The target is Cmr5, a CRISPR type III-B/RAMP module-associated protein from the TACK group.

Target sequence: MEIVKAVLENNYKYFYSQIKSETSYRNIHEILATILDTAEGMNPNDAISFLKKQLPRVYVIIEYQNARGQIYNGLRDLLINVINELLSANASNIKDLIRNARLLIDSLAVIAKEVG

Starting antibody Fv, with heavy (HC) and light (LC) chains each numbered sequentially: VH: EVQLLESGGGLVQPGGSLRLSCAASGFTFSDFDMSWVRQAPGKGLEWVSSIDANGGNSYYADSVKGRFTISRDNSKNTLYLQMNSLRAEDTAVYYCARQASLLDFDPSNVPVWGQGTTVTVSS VL: QAVLTQPASLSASPGASASLTCTLRSGFEVPVYYVYWYQQKPGSPPQYLLRYFADSAKQQGSGVPSRFSGSKDASANAGILLISGLQSEDEADYYCMIWHRGRLVFGGGTKLTVL

Predicted starting complex, target first:
Amino acid sequence: MEIVKAVLENNYKYFYSQIKSETSYRNIHEILATILDTAEGMNPNDAISFLKKQLPRVYVIIEYQNARGQIYNGLRDLLINVINELLSANASNIKDLIRNARLLIDSLAVIAKEVG
Amino acid sequence: EVQLLESGGGLVQPGGSLRLSCAASGFTFSDFDMSWVRQAPGKGLEWVSSIDANGGNSYYADSVKGRFTISRDNSKNTLYLQMNSLRAEDTAVYYCARQASLLDFDPSNVPVWGQGTTVTVSS
Amino acid sequence: QAVLTQPASLSASPGASASLTCTLRSGFEVPVYYVYWYQQKPGSPPQYLLRYFADSAKQQGSGVPSRFSGSKDASANAGILLISGLQSEDEADYYCMIWHRGRLVFGGGTKLTVL
């Protein structure tokens, strides 16, 4: 709940400015959401191993889209920080980190819809 | 009560080596990322190195990369910093620090600092 | 590289308020970071005060008085530590910090004098 309000209420205008278009964000959102939903269904140790295998390619996609001007620096850095935190997860916190990461990227998707 | 206690500092000549230790207590050490942060006399805080809770990834400031190695032994609740090829500019108080996570909203997920151990590199 | 800049010193009277700024270098966006604040008194290690991402995403350190609060000035690309009702024990060095791409980035620190 805290992160959802931080994005949609406290920082709505800022994140609206950081999203070039619904389409530019949707591609990254769909990839991340699929990975997080898959990891959510795993036991903690398997989820950690899965994320370590999958998230590096998302990292590259985010940097590439930023270099092409498809996502702006603020969105890039936020998403990269989320990825780095997931990659540093342990068995006791991985489920909460997955849930909170999912909420964060979904909150941005709501804003992306309004950007159009 | 969460505590971090550093040891292993001392006086060493340039080019020498030291190994710092940080004993952790009062929390589940293996749940937390850990860092070393240093402070030269009369100067500000400078990040040195960090290591993931599970020991999978380590990160280093450019000024120490290749010379310092961070490690941890979760069975002994201990963080280490191996410092090789020491230089005068490495002179500082070295703090052990527990990191907090961006996405973990548990109230106990807060940064914690040790008392520091002093390293003096002098010819 | 991400760089945090703080004024070297600040003075304020007892009972007044002090506003300590922590400016992030152009090219990096303060709204997407938790800004951490630490207090350090002479001869002691730094102590965690609080962190601030947004009004709904912030944390006060244990035992830290409510007169310490965090905020941001997005137009100045800065985090802010506000200390209201200044007391003589608030005289200390104050550091800000962000976590950026696996690295901790500290500001240079502000020496707060209460006179």
């Amino acid at each position: 709940m805290e992160i959802v309000k931080a994005v949609l209420e406290n920082n709505y205008k800022y994140f609206y400015s950081q999203i070039k278009s619904e389409t530019s964000y949707r591609n990254i959102h769909e990839i991340l959401a699929t990975i997080l939903d898959t990891a959510e269904g795993m036991n903690p140790n398997d989820a950690i191993s899965f994320l370590k295998k999958q998230l590096p390619r998302v990292y590259v996609i985010i940097e590439y889209q930023n270099a092409r001007g498809q996502i702006y620096n603020g969105l890039r850095d936020l998403l990269i920080n989320v990825i780095n935190e997931l990659l540093s997860a342990n068995a006791s916190n991985i489920k909460d980190l997955i849930r909170n990461a999912r909420l964060l990227i979904d909150s941005l998707a709501v804003i992306a819809k309004e950007v159009g | 009560e969460v505590q971090l206690l550093e040891s292993g500092g001392g006086l060493v000549q340039p080019g020498g080596s030291l190994r710092l230790s940080c004993a952790a207590s009062g929390f589940t050490f293996s749940d937390f990322d850990m860092s070393w942060v240093r402070q030269a006399p009369g100067k500000g805080l400078e990040w040195v190195s960090s290591i993931d809770a599970n020991g999978g990834n380590s990160y280093y400031a450019d000024s120490v990369k290749g010379r310092f190695t961070i490690s941890r032994d979760n069975s002994k609740n201990t963080l280490y910093l191996q410092m090789n090829s020491l230089r005068a500019e490495d002179t500082a108080v070295y703090y052990c620090a527990r990191q907090a996570s961006l996405l973990d909203f548990d109230p106990s997920n807060v940064p914690v600092w040790g008392q520091g151990t002093t390293v003096t590199v002098s010819s | 590289q991400a760089v945090l800049t703080q004024p070297a010193s600040l003075s304020a009277s007892p009972g007044a308020s002090a506003s300590l700024t922590c400016t992030l270098r152009s090219g990096f966006e303060v709204p997407v970071y938790y800004v951490y604040w630490y207090q350090q008194k002479p001869g002691s290690p730094p102590q965690y005060l609080l962190r601030y991402f947004a009004d709904s995403a912030k944390q006060q350190g244990s035992g830290v008085p409510s007169r310490f609060s965090g905020s941001k000035d997005a137009s100045a690309n800065a985090g802010i530590l506000l200390i209201s009702g200044l007391q003589s024990e608030d005289e200390a060095d104050y550091y800000c910090m962000i976590w950026h791409r696996g690295r901790l980035v500290f500001g240079g620190g502000t020496k707060l004098t209460v006179l």

Every structure and binding outcome here is a computer prediction, and none has been measured in an experiment.

## Step 1: Two phenylalanines

Is HC F105W + LC F53L worse at binding than the starting antibody, our first working design? Yes, it is predicted to be far worse, so we keep the start.

In CDR-H3, HC F105 rests against target E2 and N100. Tryptophan keeps N100 but trades E2 for M1 and I3. In CDR-L2, LC F53 packs against target A6, which leucine only grazes. That looser fit may outweigh the contacts gained elsewhere, though either substitution could be responsible.

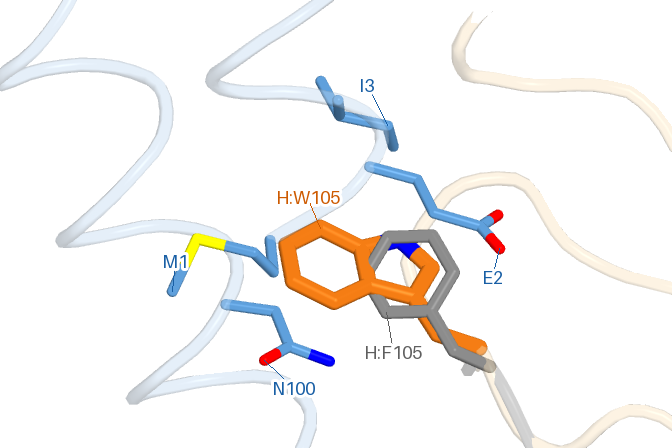
HC F105W, with the old side chain gray, the new one orange, and target M1, E2, I3 and N100 blue. These views use one predicted model apiece and draw its polar contacts as dashes; the text goes by what most predictions agree on, which may be fewer bonds.

## Step 2: CDR-H1 and CDR-L1

Is HC F32M + LC P31G the better binder? No, it is predicted to be much worse, and we discard it.

HC F32 only brushes target N90, and methionine finds no steady contact. LC P31 sits against target Y14, whereas glycine scarcely reaches it. Replacing proline with glycine removes a packing surface and frees the backbone, which may explain why contacts with target E2 and E85 are lost elsewhere.

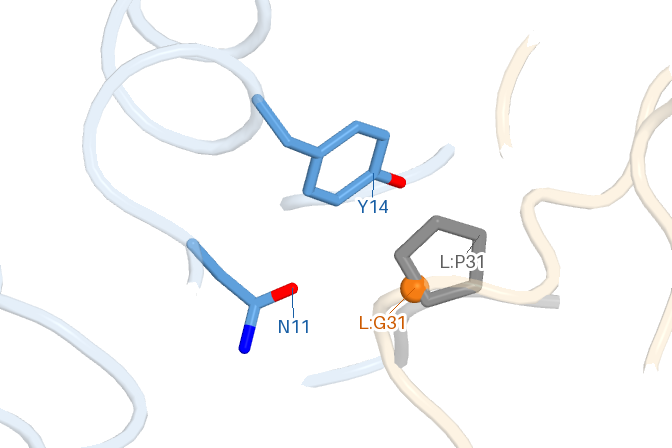
LC P31G beside target N11 and Y14.

## Step 3: Two small hydroxyl groups

What does HC D104T + LC F53S do to complex formation? It is predicted to strongly disfavor it, so the working design stands.

HC D104 lightly touches target E85, N93 and L97, while LC F53 covers target A6. The variant cannot be placed with confidence, leaving no new contacts to read. Losing the aromatic ring is a plausible cause, but we cannot separate it from losing the charge.

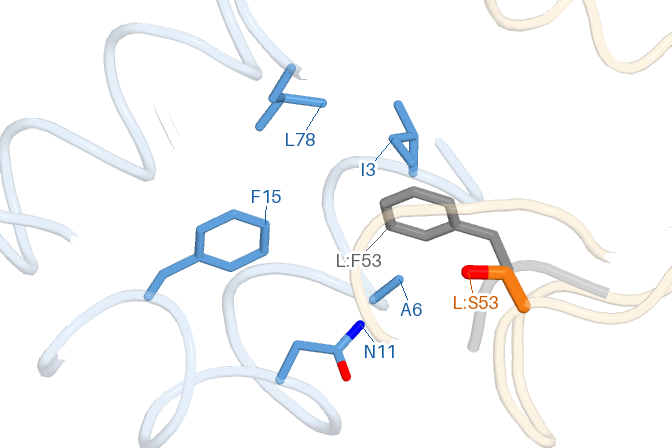
LC F53S with target I3, A6, N11, F15 and L78.

## Step 4: CDR-H2 and CDR-L2

Does HC N54L + LC F53S gain or lose affinity? It loses a great deal of predicted affinity and is dropped.

HC N54 hydrogen-bonds to the backbone of target A89, which a leucine side chain cannot do. Serine again removes the ring from target A6, and again no reliable pose emerges. The repetition casts suspicion on LC F53S without isolating it.

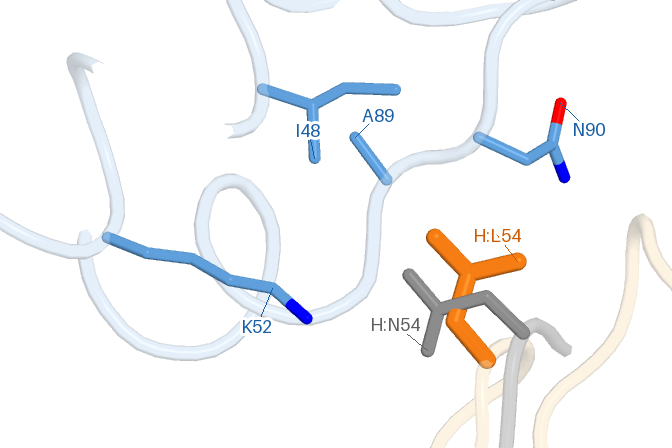
HC N54L near target I48, K52, A89 and N90.

## Step 5: Two charges and a hydroxyl

Which word fits binding by HC L102D + LC E29R + LC F53Y, stronger or weaker? Much weaker, by prediction, so none is kept.

The backbone of HC L102 bonds to target E85, so aspartate would probably put two acids close together. Arginine reverses the charge of LC E29, which lies against target Y14 and G74, and tyrosine adds a hydroxyl to the ring on target A6. With no dependable model of this complex, these remain only candidate causes.

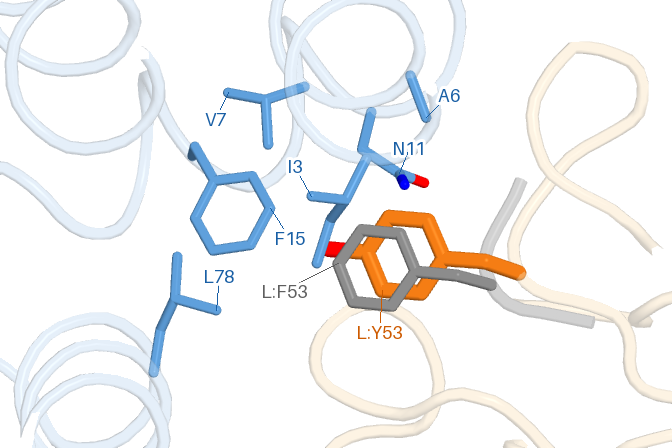
LC F53Y among target I3, A6, V7, N11, F15 and L78.

## Step 6: Within CDR-H3

Would HC D104E + HC V110T lose its grip on the target? No, its grip is predicted to tighten, and it becomes the working design.

Aspartate at HC 104 makes only glancing contacts, while the longer glutamate comes near target D96, a like charge. Neither valine nor threonine at HC 110 steadily touches the target. The contacts do not explain this gain.

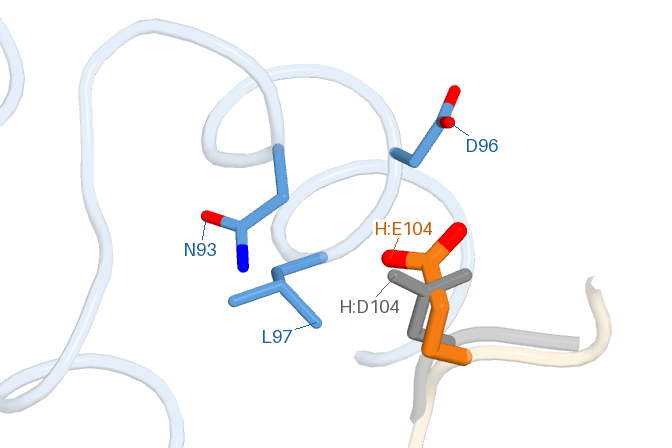
HC D104E next to target N93, D96 and L97.

## Step 7: Two aromatic rings

Is HC D33Y + HC L102F worse at binding than the working design? No, it is predicted to be better, and both substitutions are carried forward.

HC 102 keeps its backbone hydrogen bond to target E85, while its packing shifts from target N81 to L78. A ring against leucine is plausibly a better hydrophobic match, even though HC L103 stops packing against target N100. HC D33 skims target S88, and tyrosine has no steady contact in this model, but it may still contribute.

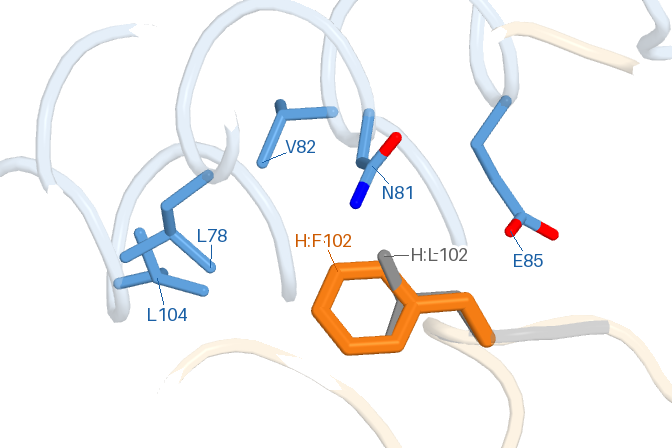
HC L102F with target L78, N81, V82, E85 and L104.

## Step 8: Light-chain charge

Is LC E29Q + LC S56R predicted to be the better binder? No, far worse, and we set it aside.

Glutamine at LC 29 still lies against target Y14 but loses glutamate's hydrogen bond to it. LC S56 bonds to target N10 through both backbone and side chain, and arginine retains only the backbone bond. It gains a salt bridge to target E9 while bringing positive charge near target K5. The bridge apparently does not repay these costs.

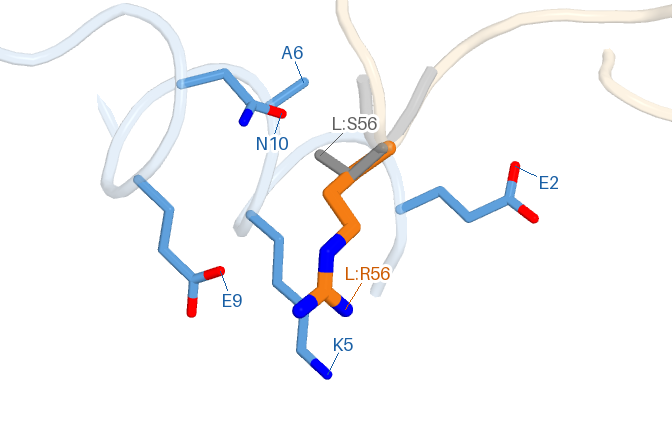
LC S56R facing target E2, K5, A6, E9 and N10.

## Step 9: Proline, methionine and tyrosine

How does HC N54P + HC E104M + LC A54Y affect complex formation? It is predicted to hinder it severely, so the working design is unchanged.

Proline gives up the hydrogen bonds from HC N54 to the target backbone at L87 and A89. LC A54 fits against target A6 and N10, whereas the bulkier tyrosine meets target N11, and LC S56 loses its backbone bond to N10. Methionine replaces a like-charge encounter with packing against target D96 and L97. That looks helpful, but the lost bonds may matter more.

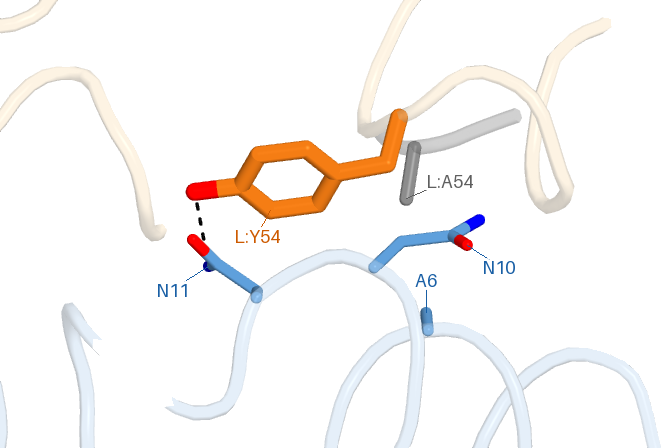
LC A54Y beside target A6, N10 and N11.

## Step 10: CDR-H3 and CDR-L1

Can you tell whether HC F105H + LC E29N + LC V32W gains or loses affinity? Its predicted affinity falls sharply, and we leave it behind.

LC V32 nestles among target Y14, F15, G74 and L78, where tryptophan may be too large. Asparagine shortens the side chain bonded to target Y14, and histidine puts a more polar ring by target E2 and N100. The variant's placement is too uncertain to confirm any of these as the cause.

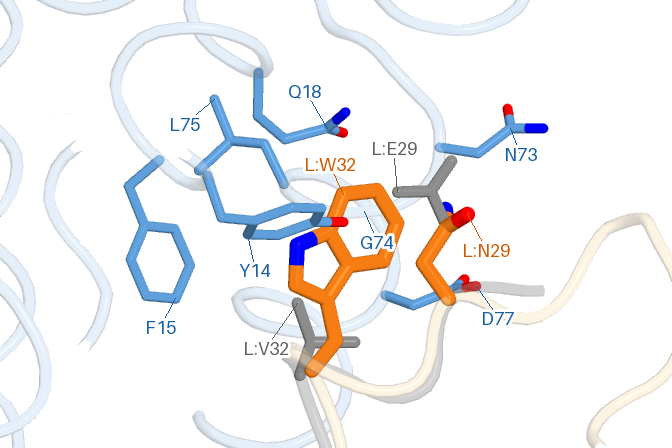
LC V32W + LC E29N laid onto the working design's pose, near target Y14, F15, G74 and D77.

## Step 11: Three aromatic positions

Is binding by HC F32A + HC F105Q + LC W99S stronger or weaker? Stronger, the prediction says, and this becomes the working design.

Alanine gives up a faint contact with target N90. Glutamine lies against target M1 instead of E2 and N100, and serine leaves target N84 and just grazes N81. Elsewhere, HC F102 gains packing against target E85, LC F53 against target I3, and LC A57 against target E2, while HC E104 is no longer close to target D96. Removing bulk may let the loops settle better, though no single substitution can take the credit.

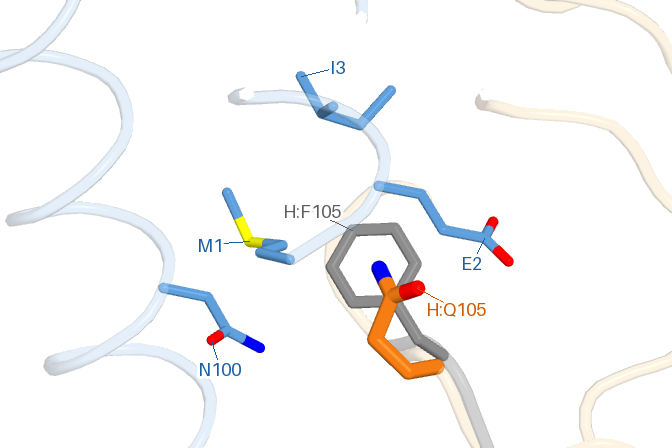
HC F105Q with target M1, E2, I3 and N100.

## Step 12: An amide and two leucines

Would HC D52N + HC E104L + HC Q105L loosen the antibody's grip? No, its predicted grip stays about the same, and we retain the working design.

Asparagine keeps aspartate's contact with target S88 and adds a bond to the backbone of target L87. HC L104 exchanges a hydrogen bond to target N93 for broader packing, and HC L105 meets target E2 instead of M1. Losses elsewhere, including the bond from HC N54 to target K52, seem to balance the gains.

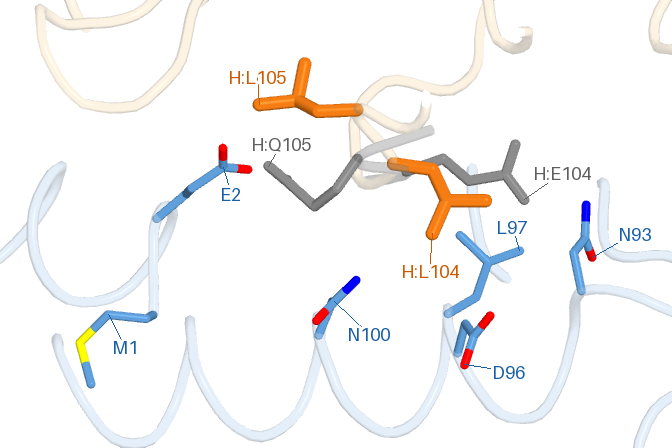
HC E104L + HC Q105L among target M1, E2, N93, D96, L97 and N100.

## Step 13: Rearranging the acids

Does HC D31P + LC F28E + LC D55S bind worse than the working design? Yes, far worse by prediction, so it is not kept.

HC D31 bonds to target N90 through its backbone and to target S92 through its side chain. Proline still touches N90 but makes neither bond, a likely cost. Glutamate at LC 28 loses phenylalanine's slight contact with target D77. Serine at LC 55 turns a passing contact with target N10 into a hydrogen bond, evidently too little to compensate.

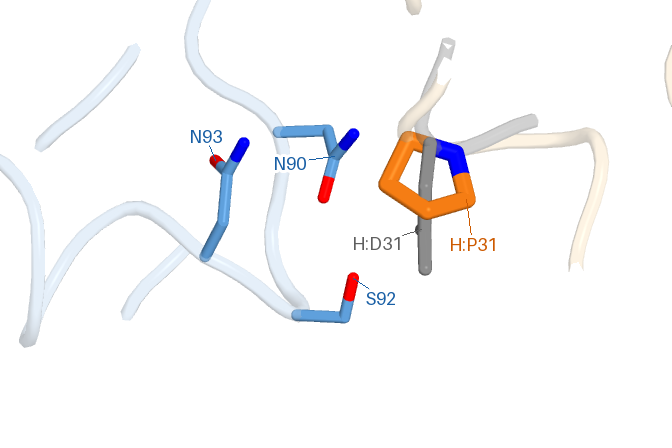
HC D31P beside target N90, S92 and N93.

## Step 14: Glutamine and proline

Is HC E104Q + LC G27P the better binder here? No, it is predicted to be comparable, and the working design stays.

Glutamine remains against target L97 but loses the hydrogen bond to target N93. Proline loses the backbone bond that LC G27 makes to target N73. Bonds around target N90 rearrange, and LC E29 gains one to target Q18, perhaps offsetting the losses.

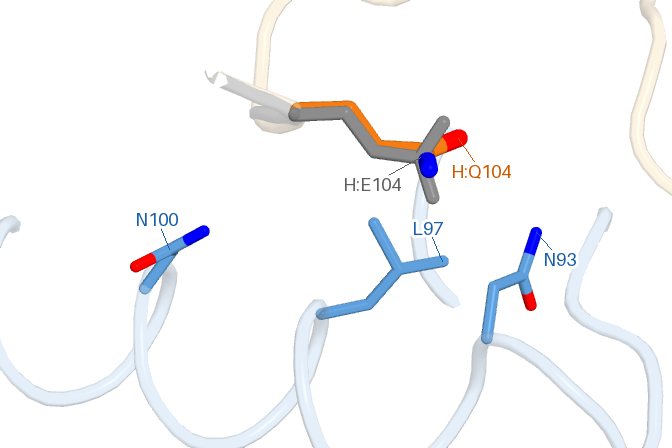
HC E104Q near target N93, L97 and N100.

## Step 15: Three small side chains

What happens to complex formation with HC A53T + LC S56P + LC S99L? It is predicted to be heavily disfavored, and we pass over the variant.

Threonine swaps alanine's packing against target N90 for a bond to the backbone of target S88. Leucine at LC 99, like serine, hardly reaches the target. Proline at LC 56 lies against target K5, A6 and N10, but with neither a hydroxyl nor a backbone NH it forfeits both bonds to N10. That is the likeliest cause.

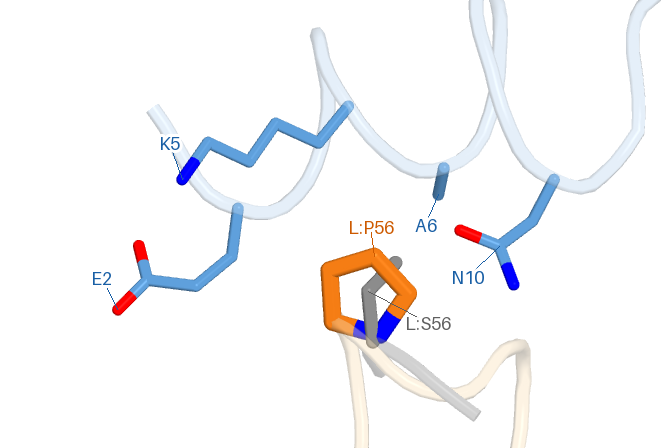
LC S56P with target E2, K5, A6 and N10.

## What Cmr5 wants from a binder

The best design comes from step 11 and is predicted to bind far better than the start, with a confidently modelled interface. It carries HC F32A + HC D33Y + HC L102F + HC D104E + HC F105Q + HC V110T + LC W99S.

Its sequence: VH: EVQLLESGGGLVQPGGSLRLSCAASGFTFSDAYMSWVRQAPGKGLEWVSSIDANGGNSYYADSVKGRFTISRDNSKNTLYLQMNSLRAEDTAVYYCARQASFLEQDPSNTPVWGQGTTVTVSS VL: QAVLTQPASLSASPGASASLTCTLRSGFEVPVYYVYWYQQKPGSPPQYLLRYFADSAKQQGSGVPSRFSGSKDASANAGILLISGLQSEDEADYYCMISHRGRLVFGGGTKLTVL

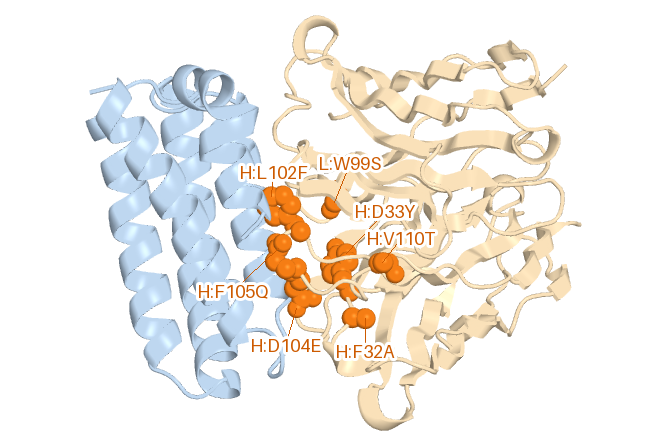
The final complex, with the target pale blue, the binder pale orange, and side chains that differ from the start as orange spheres.

Because substitutions always come in groups here, preferences at single positions are inferences. The predictions favor a CDR-H3 anchored to target E85 by the hydroxyl of HC S101 and the backbones of HC F102 and L103, whose hydrophobic side chains meet target L78 and A101, respectively. They favor compact LC P31 and V32 against target Y14, with LC E29 bonded to it, and the ring of LC F53 beside small LC A54 over target A6.

Around this core, they favor short polar residues that form hydrogen bonds: HC D31 to target N90 and S92, HC N54 to target K52 and A89, and LC S56 to target N10. LC R101, never varied, forms salt bridges with target E63 and D77. HC 104 tolerates glutamate, glutamine or leucine, and HC 32, HC 105 and LC 99 need no aromatic ring.

The predictions argue against proline at HC 31, HC 54 or LC 56, bulky rings at LC 32 or 54, replacing LC F53 or P31, an acid at HC 102, and arginine at LC 56, beside target K5.